# Mutational analysis of a nanobody designed against tRNA (guanosine(18)-2'-O)-methyltransferase

Target, bacterial tRNA (guanosine(18)-2'-O)-methyltransferase: MQQWEKLLNEKKLSIEEQQRLWDFLSHYITPRRKTLFQEKIAHRTYHITVVVEDIYQERNASAVVRSAECFGVQSVHIIENHNEYKIAKGIAKGADKWVDLHIYDQKEQNNTEVCLQSLKAQGYRLVATTPHQDDCYIHELDLRYPTAFIMGGEKDGLTPTAMEMADAYVKIPIYGFTESFNLSVATAIILYESTRRLHQSDIKWQLSEELRLRKLIEWTLKSVSDANKLLARFFEEQASNAN

Starting nanobody (VHH), numbered sequentially along the chain: QVQLQESGGGLVQAGGSLRLSCAASGSIFNVILMGWYRQAPGKEREFVAGIYGFKTAKYADSVKGRFTISRDNAKNTVYLQMNSLKPEDTAVYYCAVELVEEPGLIPVTGDSEIYWGQGTQVTVSS

Computed backbone of the complex, before any changes:
């Protein structure tokens, strides 16, 4: 976690304070970059998120992060119960710049349980992407619920913990002799279909003003060379004006 | 806005049973808890039982084994089956629904909102 990120979390800014911070920071990026951020933020969502459990290959994790970013899925959760490969360190540079990347890699705990309990506490319906006798097709899934898709590795699939905690099960229609997709391909299909359906719906999937401002601030701080100094200067100027 | 309609309270003899129900109206897709609290005269409101998410039931120690909570997700309705009732179970029972305003807000703000029913009286005579 970056120093400016910790400071921003500690301050707990009101929406008005966030607006002033965004106005201040926007002077340190080009007008083209500012316009681009405002265009992209309109398509971001927390209504859909994705969880990847125990991937063996860094390339698959990077592809998931990239697919999420491309579809406007703002958060990605990577579970590492076997820290042998350090998947989070291998995620391609730049793939995680514009998304919230959450890594669950602590020793001496069930990282799957920690991740999925946190998502339940955020109001997510947990949807396993694995064959099950109670499954439905991705095009039939009720997306009115905020949804966390749980993707398992190809070798071992989902852990018993993930299967026990899942609220529902979804599959992609397959018409060939081959009975499954590669993990990163399955993820891209799930995210494409779910976001396509959201965009055509009356579901409120777009970010609130508060989250929109927060992400714009974060993207701008990630885009400037002296983010910590700029943030500190803003707070010093706010304190001086209050006195 | 969420509105909660409770039913099923009343007067019962010790050892008897009652079944409470609570139907939620409005959009309740961002739910983290549907459950029941109770408040006896002169005491603070206390947790009784809840469904966290869609299927995880939790109970207060004082009611484990006697009360059973269930949820009909299609009807947005939660039920509390109360068996082996004791005079100490006498209270006003409140349906509670805890929502997050927006998924992703908890890591940033840590805020959720609890919506309460009007309460239904349960009286257990000795």
């Amino acid at each position: 976690m970056q120093q400016w990120e910790k400071l921003l979390n500690e301050k707990k800014l009101s929406i008005e304070e966030q607006q002033r911070l965004w106005d201040f920071l926007s002077h340190y990026i080009t007008p083209r970059r500012k316009t681009l951020f405002q265009e992209k933020i309109a398509h971001r969502t927390y209504h859909i998120t994705v969880v990847v459990e125990d991937i063996y290959q860094e390339r698959n994790a990077s592809a998931v992060v990239r697919s999420a970013e491309c579809f406007g899925v703002q958060s990605v959760h990577i579970i590492e119960n076997h820290n042998e490969y350090k998947i989070a360190k291998g995620i391609a540079k730049g793939a995680d710049k514009w998304v919230d990347l959450h890594i669950y890699d602590q020793k001496e705990q069930n990282n799957t349980e920690v991740c999925l309990q946190s998502l339940k506490a955020q109001g997510y319906r947990l949807v396993a992407t694995t064959p099950h006798q109670d499954d439905c097709y991705i095009h039939e899934l009720d997306l009115r619920y905020p949804t966390a898709f749980i993707m398992g590795g190809e070798k071992d699939g989902l852990t018993p913990t993930a299967m026990e905690m899942a609220d529902a099960y979804v599959k992609i229609p397959i018409y060939g002799f081959t009975e499954s997709f590669n993990l990163s391909v399955a993820t891209a299909i799930i995210l494409y279909e779910s976001t396509r359906r959201l965009h055509q719906s009356d579901i409120k999937w777009q970010l609130s003003e508060e989250l929109r401002l927060r992400k714009l601030i974060e993207w701008t701080l990630k885009s400037v060379s002296d983010a910590n100094k700029l943030l500190a200067r803003f707070f010093e100027e706010q304190a001086s004006n209050a006195n | 806005q969420v509105q909660l309609q409770e039913s099923g309270g009343g007067l019962v003899q010790a050892g008897g049973s009652l079944r409470l129900s609570c139907a939620a109206s409005g959009s309740i897709f961002n739910v983290i808890l549907m459950g029941w609290y109770r408040q006896a005269p002169g005491k603070e409101r206390e947790f009784v039982a809840g469904i966290y998410g869609f299927k995880t039931a939790k109970y207060a120690d004082s009611v484990k084994g006697r009360f059973t909570i269930s949820r009909d997700n299609a009807k947005n309705t939660v039920y509390l089956q109360m068996n082996s009732l004791k005079p100490e179970d006498t209270a006003v029972y409140y349906c509670a629904v805890e929502l997050v305003e927006e998924p992703g807000l908890i890591p940033v703000t840590g805020d959720s909102e609890i919506y309460w029913g009007q309460g239904t009286q349960v009286t257990v005579s000795s």

All structures and effects on binding were predicted by computation, and none was measured experimentally.

## 1. F54L/T109A

In the starting nanobody, F54 of CDR2 packed against target R125, Y145 and D167, while T109 of CDR3 only grazed target E210. F54L/T109A was predicted to be very harmful. No reliable binding pose emerged. Leucine may have been unable to cover the surface occupied by the flat aromatic ring, although a contribution from T109A could not be excluded.

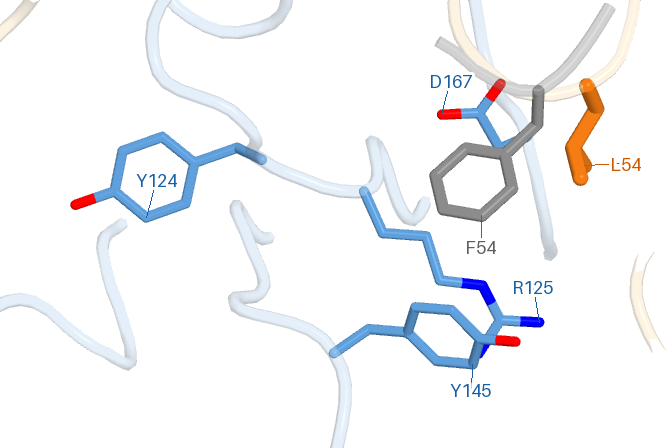
F54L is overlaid on the earlier pose, with the old side chain in gray, the new one in orange and target Y124, R125, Y145 and D167 in blue. Each close-up shows one of several predicted models, with close polar atoms joined by dashes; the description keeps to bonds found in a majority of the models.

## 2. F29Y/E102Y

F29 of CDR1 rested on target R144 and Y145. E102 of CDR3 hydrogen-bonded to the backbone and side chain of target S208 and packed against S208 and L211. F29Y/E102Y scored far below the starting design, and the complex could not be modelled with confidence. A bulky tyrosine would be unlikely to reproduce the carboxylate's hydrogen bonds, but the mutations were not separated here.

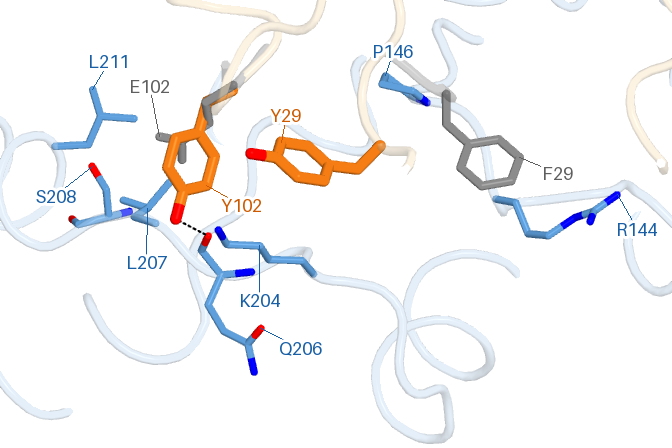
F29Y and E102Y are shown with target R144, P146, K204, S208 and L211.

## 3. Y52I

Y52 of CDR2 made only glancing contact with target K120. Y52I was predicted to stabilize the complex and became the current lead. Isoleucine brushed K120 just as lightly, so the contacts did not explain the gain.

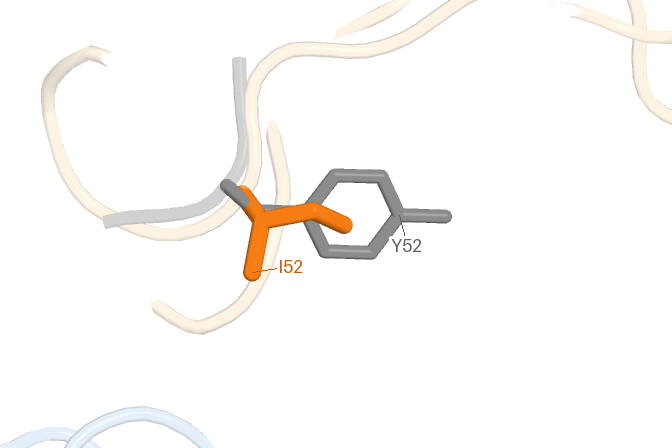
Y52I is shown with no target residue close enough to be drawn.

## 4. G104R/I106L

Within CDR3, G104 lay at the edge of contact with target Y46, Q122 and L211, and I106 packed against Q122. G104R/I106L was predicted to destabilize the complex severely, leaving no dependable pose. The long, charged arginine may have fitted poorly beside Y46 and L211, or the altered branching at position 106 may have disturbed packing on Q122.

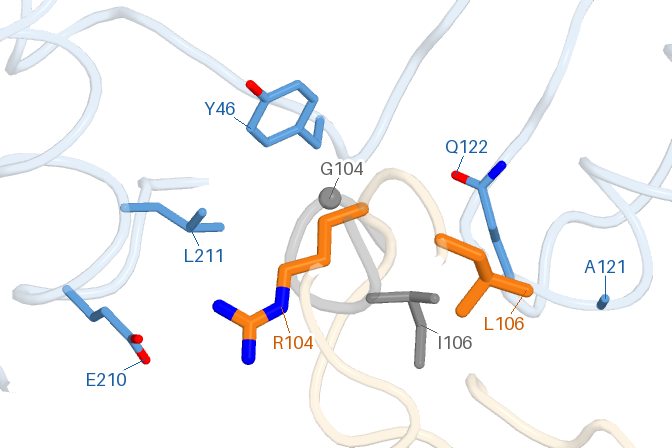
G104R and I106L are shown with target Y46, A121, Q122, E210 and L211.

## 5. I52L/E102Y

Nanobody I52 skimmed target K120, while E102 hydrogen-bonded to target S208 and packed on L211. I52L/E102Y scored below the current lead. The nanobody shifted, with L52 brushing target A121, Q122 and G123 and Y102 settling on target P146, which nanobody N30 no longer packed against. Both designs containing E102Y had thus fared poorly, consistent with a need for hydrogen bonding to S208, though neither isolated the mutation.

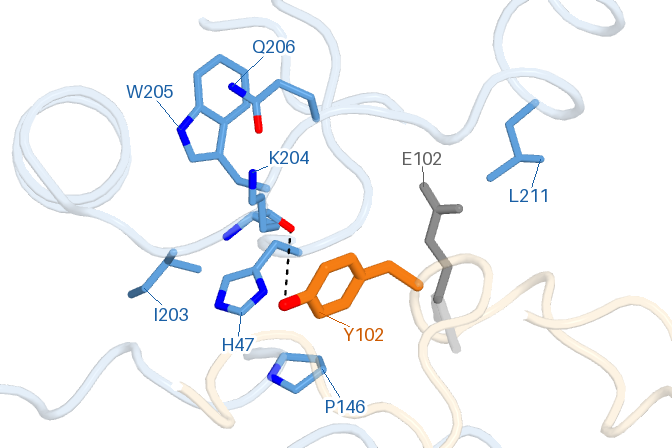
E102Y is shown with target H47, P146, K204, W205 and L211.

## 6. G104H

Nanobody G104, which lacked a side chain, only just reached target Y46, Q122 and L211. On the Y52I background, G104H was predicted to be strongly harmful. No convincing pose was obtained, leaving the cause uncertain. CDR3 may have been unable to accommodate a ring in this sequence context.

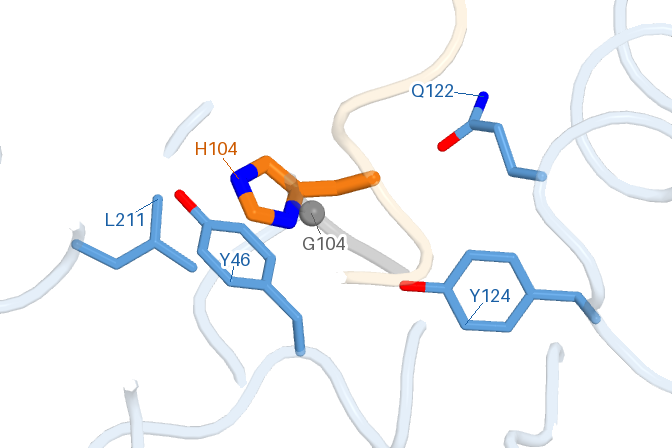
G104H is shown with target Y46, Q122, Y124 and L211.

## 7. F29Y

The ring of nanobody F29 lay against the target loop residues R144 and Y145. F29Y alone was predicted to be harmless, with no clear benefit, and was not carried forward. Tyrosine kept the packing and added a hydrogen bond to R144, which may have merely repaid the cost of removing water from its hydroxyl. This tolerance pointed toward E102Y as the main liability in design 2.

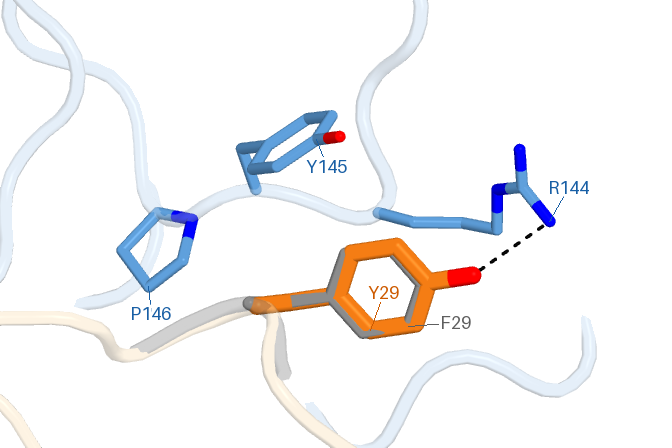
F29Y is shown with target R144, Y145 and P146.

## 8. N30S/P107L

N30 of CDR1 packed on target P146, and P107 of CDR3 only grazed target Q122 in the current lead. N30S/P107L was predicted to be helpful, and both mutations joined Y52I in the current lead. S30 lightly touched target G123 and P146, whereas L107 packed against Q122. Leucine may have improved coverage of this helical residue, and removing proline may have freed the CDR3 backbone, but neither mutation could be credited alone.

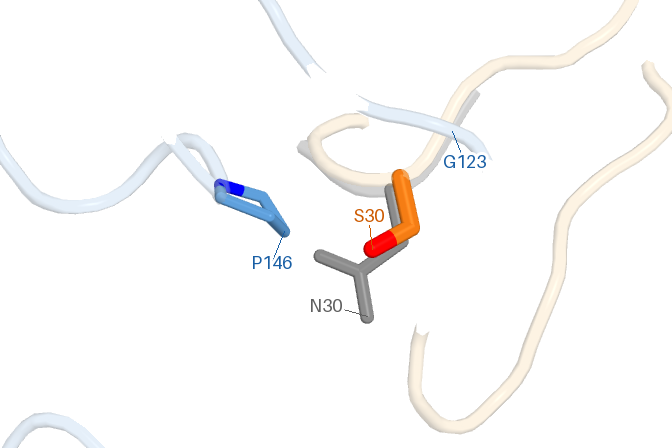
N30S is shown with target G123 and P146.

## 9. E101L/V108A

In CDR3, E101 had no persistent target contact, and V108 brushed target E210, L211 and R214. E101L/V108A scored far below the current lead and gave no trustworthy pose. Such sparse contacts did not account for so large a loss. Either residue may have helped to hold the loop in shape.

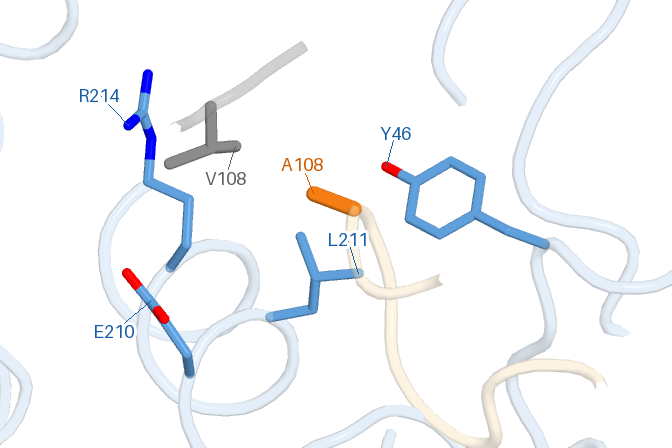
V108A is overlaid on the earlier pose, with target Y46, E210, L211 and R214.

## 10. F29Y

Nanobody F29 still packed on target R144 and Y145 in the current lead, which now included N30S/P107L. Here F29Y was predicted to destabilize the complex. Y29 retained the packing and hydrogen-bonded to R144, just as in design 7, so the contacts did not explain the different outcome. The added hydrogen bond was no guarantee of a predicted gain.

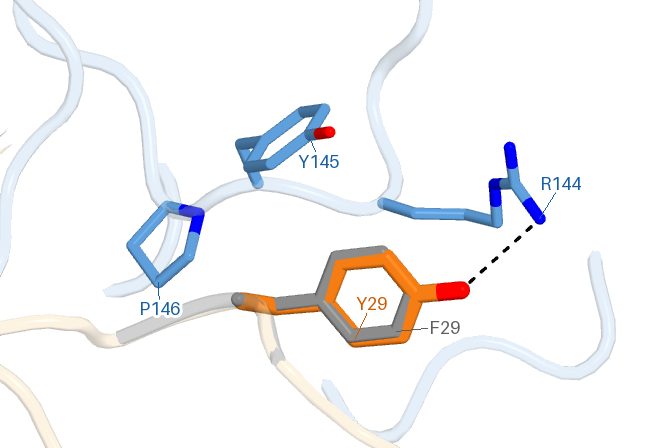
F29Y is shown beside target R144, Y145 and P146.

## 11. F54I

Nanobody F54 sat against target R125, on a strand, and the loop residues Y145 and D167. A large destabilization of the complex was predicted for F54I, and no pose could be assigned confidently. Together with design 1, this suggested that hydrophobicity alone was insufficient. A flat ring can lie against arginine and tyrosine side chains in a way that smaller, branched aliphatic groups cannot.

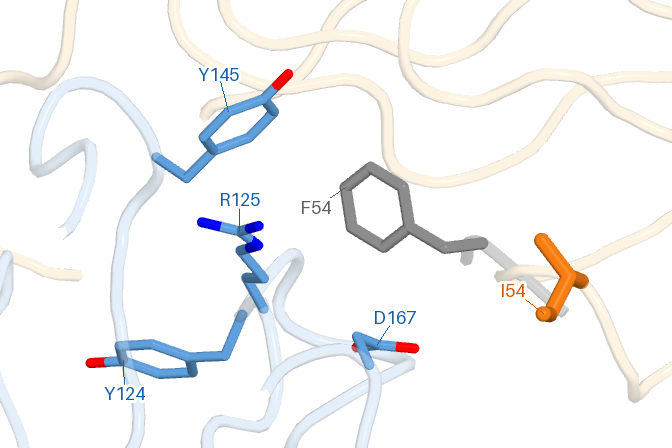
F54I is overlaid on the earlier pose, with target Y124, R125, Y145 and D167.

## 12. F29K

Nanobody F29 provided aromatic packing against target R144 and Y145. F29K scored well below the current lead, by a large margin. Lysine instead packed on target P146 and hydrogen-bonded to the backbone of target K204, while nanobody K55 lost its hydrogen bond to the backbone of target E164. The new contacts apparently could not replace the ring, and a positive charge near R144 may also have been unfavorable.

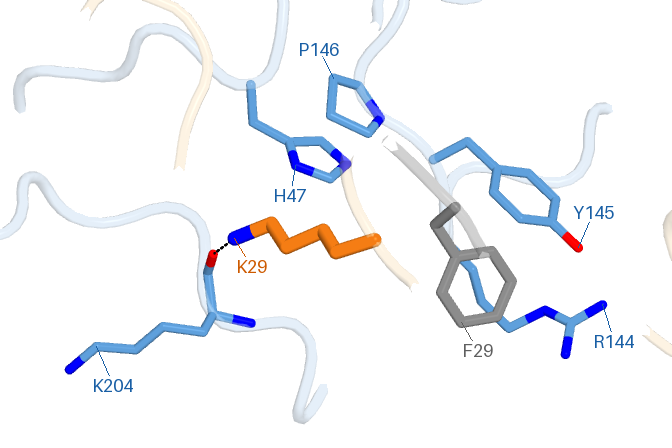
F29K is shown with target H47, R144, Y145, P146 and K204.

## 13. V100T/L105I

In CDR3, V100 lightly touched target Q122 and G123, and L105 packed on the helical target residues E210 and L211. V100T/L105I was predicted to be harmful. T100 kept the same faint contacts, but I105 no longer touched the target consistently, although nanobody P103 gained packing on target Y46. Isoleucine branches closer to the backbone and may have lacked leucine's reach, though V100T could also have contributed.

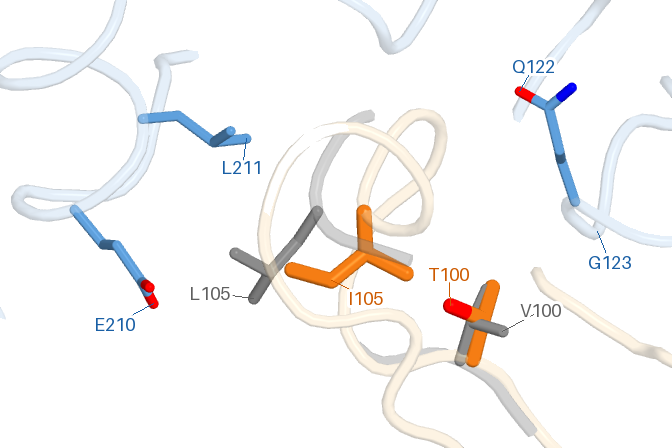
V100T and L105I are shown with target Q122, G123, E210 and L211.

## 14. F29N

Nanobody F29 covered target R144 and Y145. Replacing it with asparagine was predicted to destabilize the complex greatly. N29 only skimmed target G123, R144, Y145 and P146, and the nanobody shifted. In CDR3, L105 lost its packing on target E210, and I106 and L107 lost theirs on target Q122. As with F29K, the effects spread beyond CDR1, suggesting that a ring here helped to position the whole nanobody.

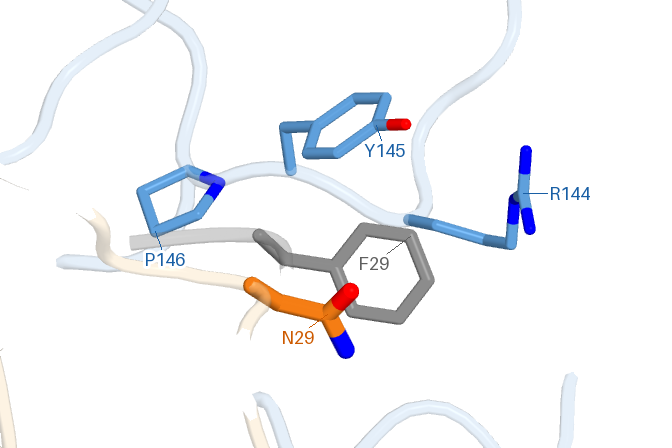
F29N is shown with target R144, Y145 and P146.

## 15. G104H

In the current lead, nanobody G104 made marginal contact with target Y46 and L211. G104H scored above that design and was carried forward. Histidine packed against both residues, probably filling space that glycine had left empty. The same mutation had been strongly harmful in the predictions for design 6, and the backgrounds differed only by N30S/P107L. Loss of the nearby proline may have let CDR3 accommodate the ring, although this was not tested separately.

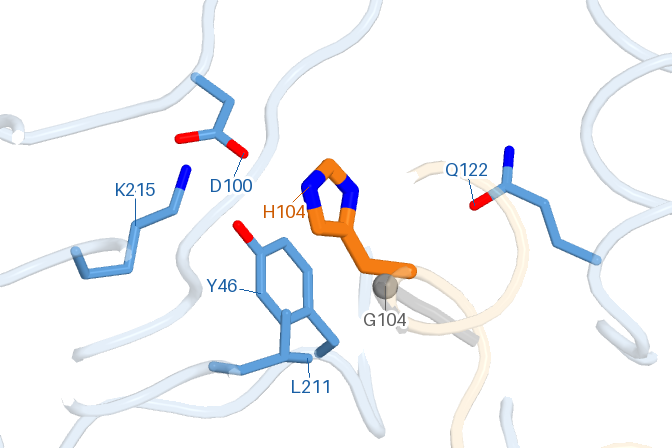
G104H is shown with target Y46, D100, Q122, L211 and K215.

## 16. F29Y/V108I

Nanobody F29 packed on target R144 and Y145, while V108 grazed target K12, E210, L211 and R214. F29Y/V108I scored about level with the current lead and was not retained. Y29 again added a hydrogen bond to R144, and I108 packed on R214, but nanobody H104 lost its packing on L211. These gains and losses may have cancelled.

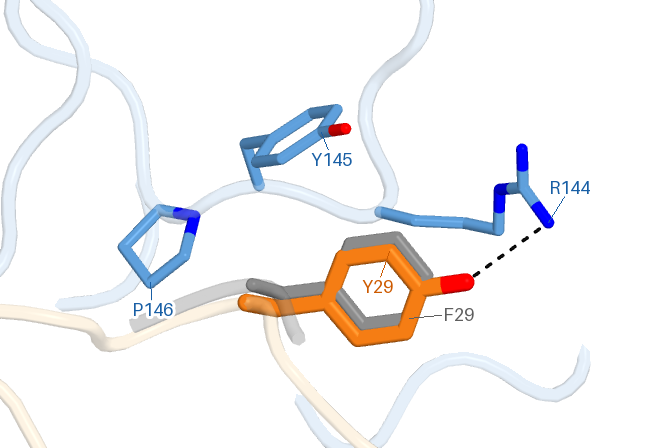
F29Y is shown next to target R144, Y145 and P146.

## 17. S30N/V108I

Nanobody S30 now packed on target P146, and V108 remained in light contact with target K12, E210, L211 and R214. S30N/V108I was predicted to be harmless but no improvement, so the current lead stood. N30 also packed on P146. As in design 16, I108 engaged R214 while nanobody H104 lost its packing on L211, suggesting that V108I traded one contact for another.

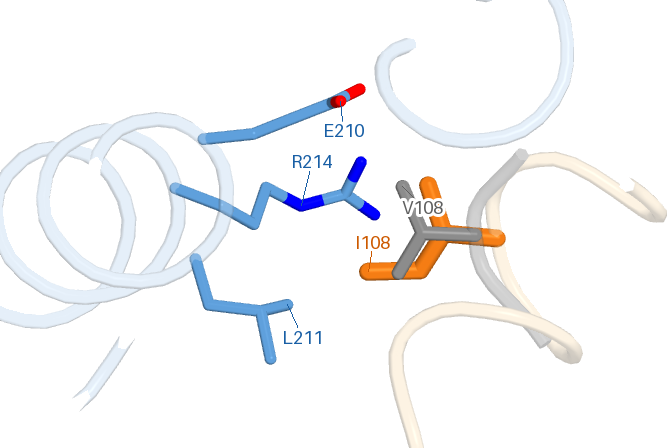
V108I is shown with target E210, L211 and R214.

## Final design and interface requirements

The best design overall was design 15, carrying N30S/Y52I/G104H/P107L. It scored far above the starting nanobody, and its interface was predicted with confidence.

Final sequence: QVQLQESGGGLVQAGGSLRLSCAASGSIFSVILMGWYRQAPGKEREFVAGIIGFKTAKYADSVKGRFTISRDNAKNTVYLQMNSLKPEDTAVYYCAVELVEEPHLILVTGDSEIYWGQGTQVTVSS

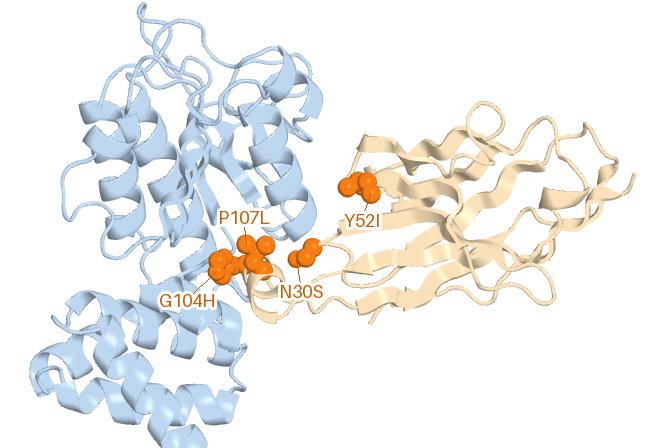
The final complex is shown with the target in pale blue, the nanobody in pale orange and the mutated side chains as orange spheres.

The predictions favored aromatic rings at nanobody positions 29 and 54, with F29 against target R144 and Y145, and F54 against target R125, Y145 and D167. Tyrosine at 29 brought no gain, while lysine or asparagine at 29 and isoleucine at 54 were strongly disfavored. Nearby, nanobody S30 packed on target P146. K55 hydrogen-bonded to the backbone of target E164 and A166, and T56 to target K120, although neither was varied. Isoleucine was preferred to tyrosine at 52 despite making little contact.

In CDR3, the predictions favored polar anchoring beside close packing. Nanobody E102 hydrogen-bonded to target S208, and E101 formed a salt bridge with target K204 in the final model. P103 packed on target Y124 and P146, H104 on Y46 and L211, L105 on E210 and L211, and I106 and L107 on Q122. Histidine at 104 was favored only once N30S/P107L was present. The predictions argued against removing either glutamate, placing arginine at 104 or changing the branching of L105 or I106, although each of these changes was examined only alongside another mutation.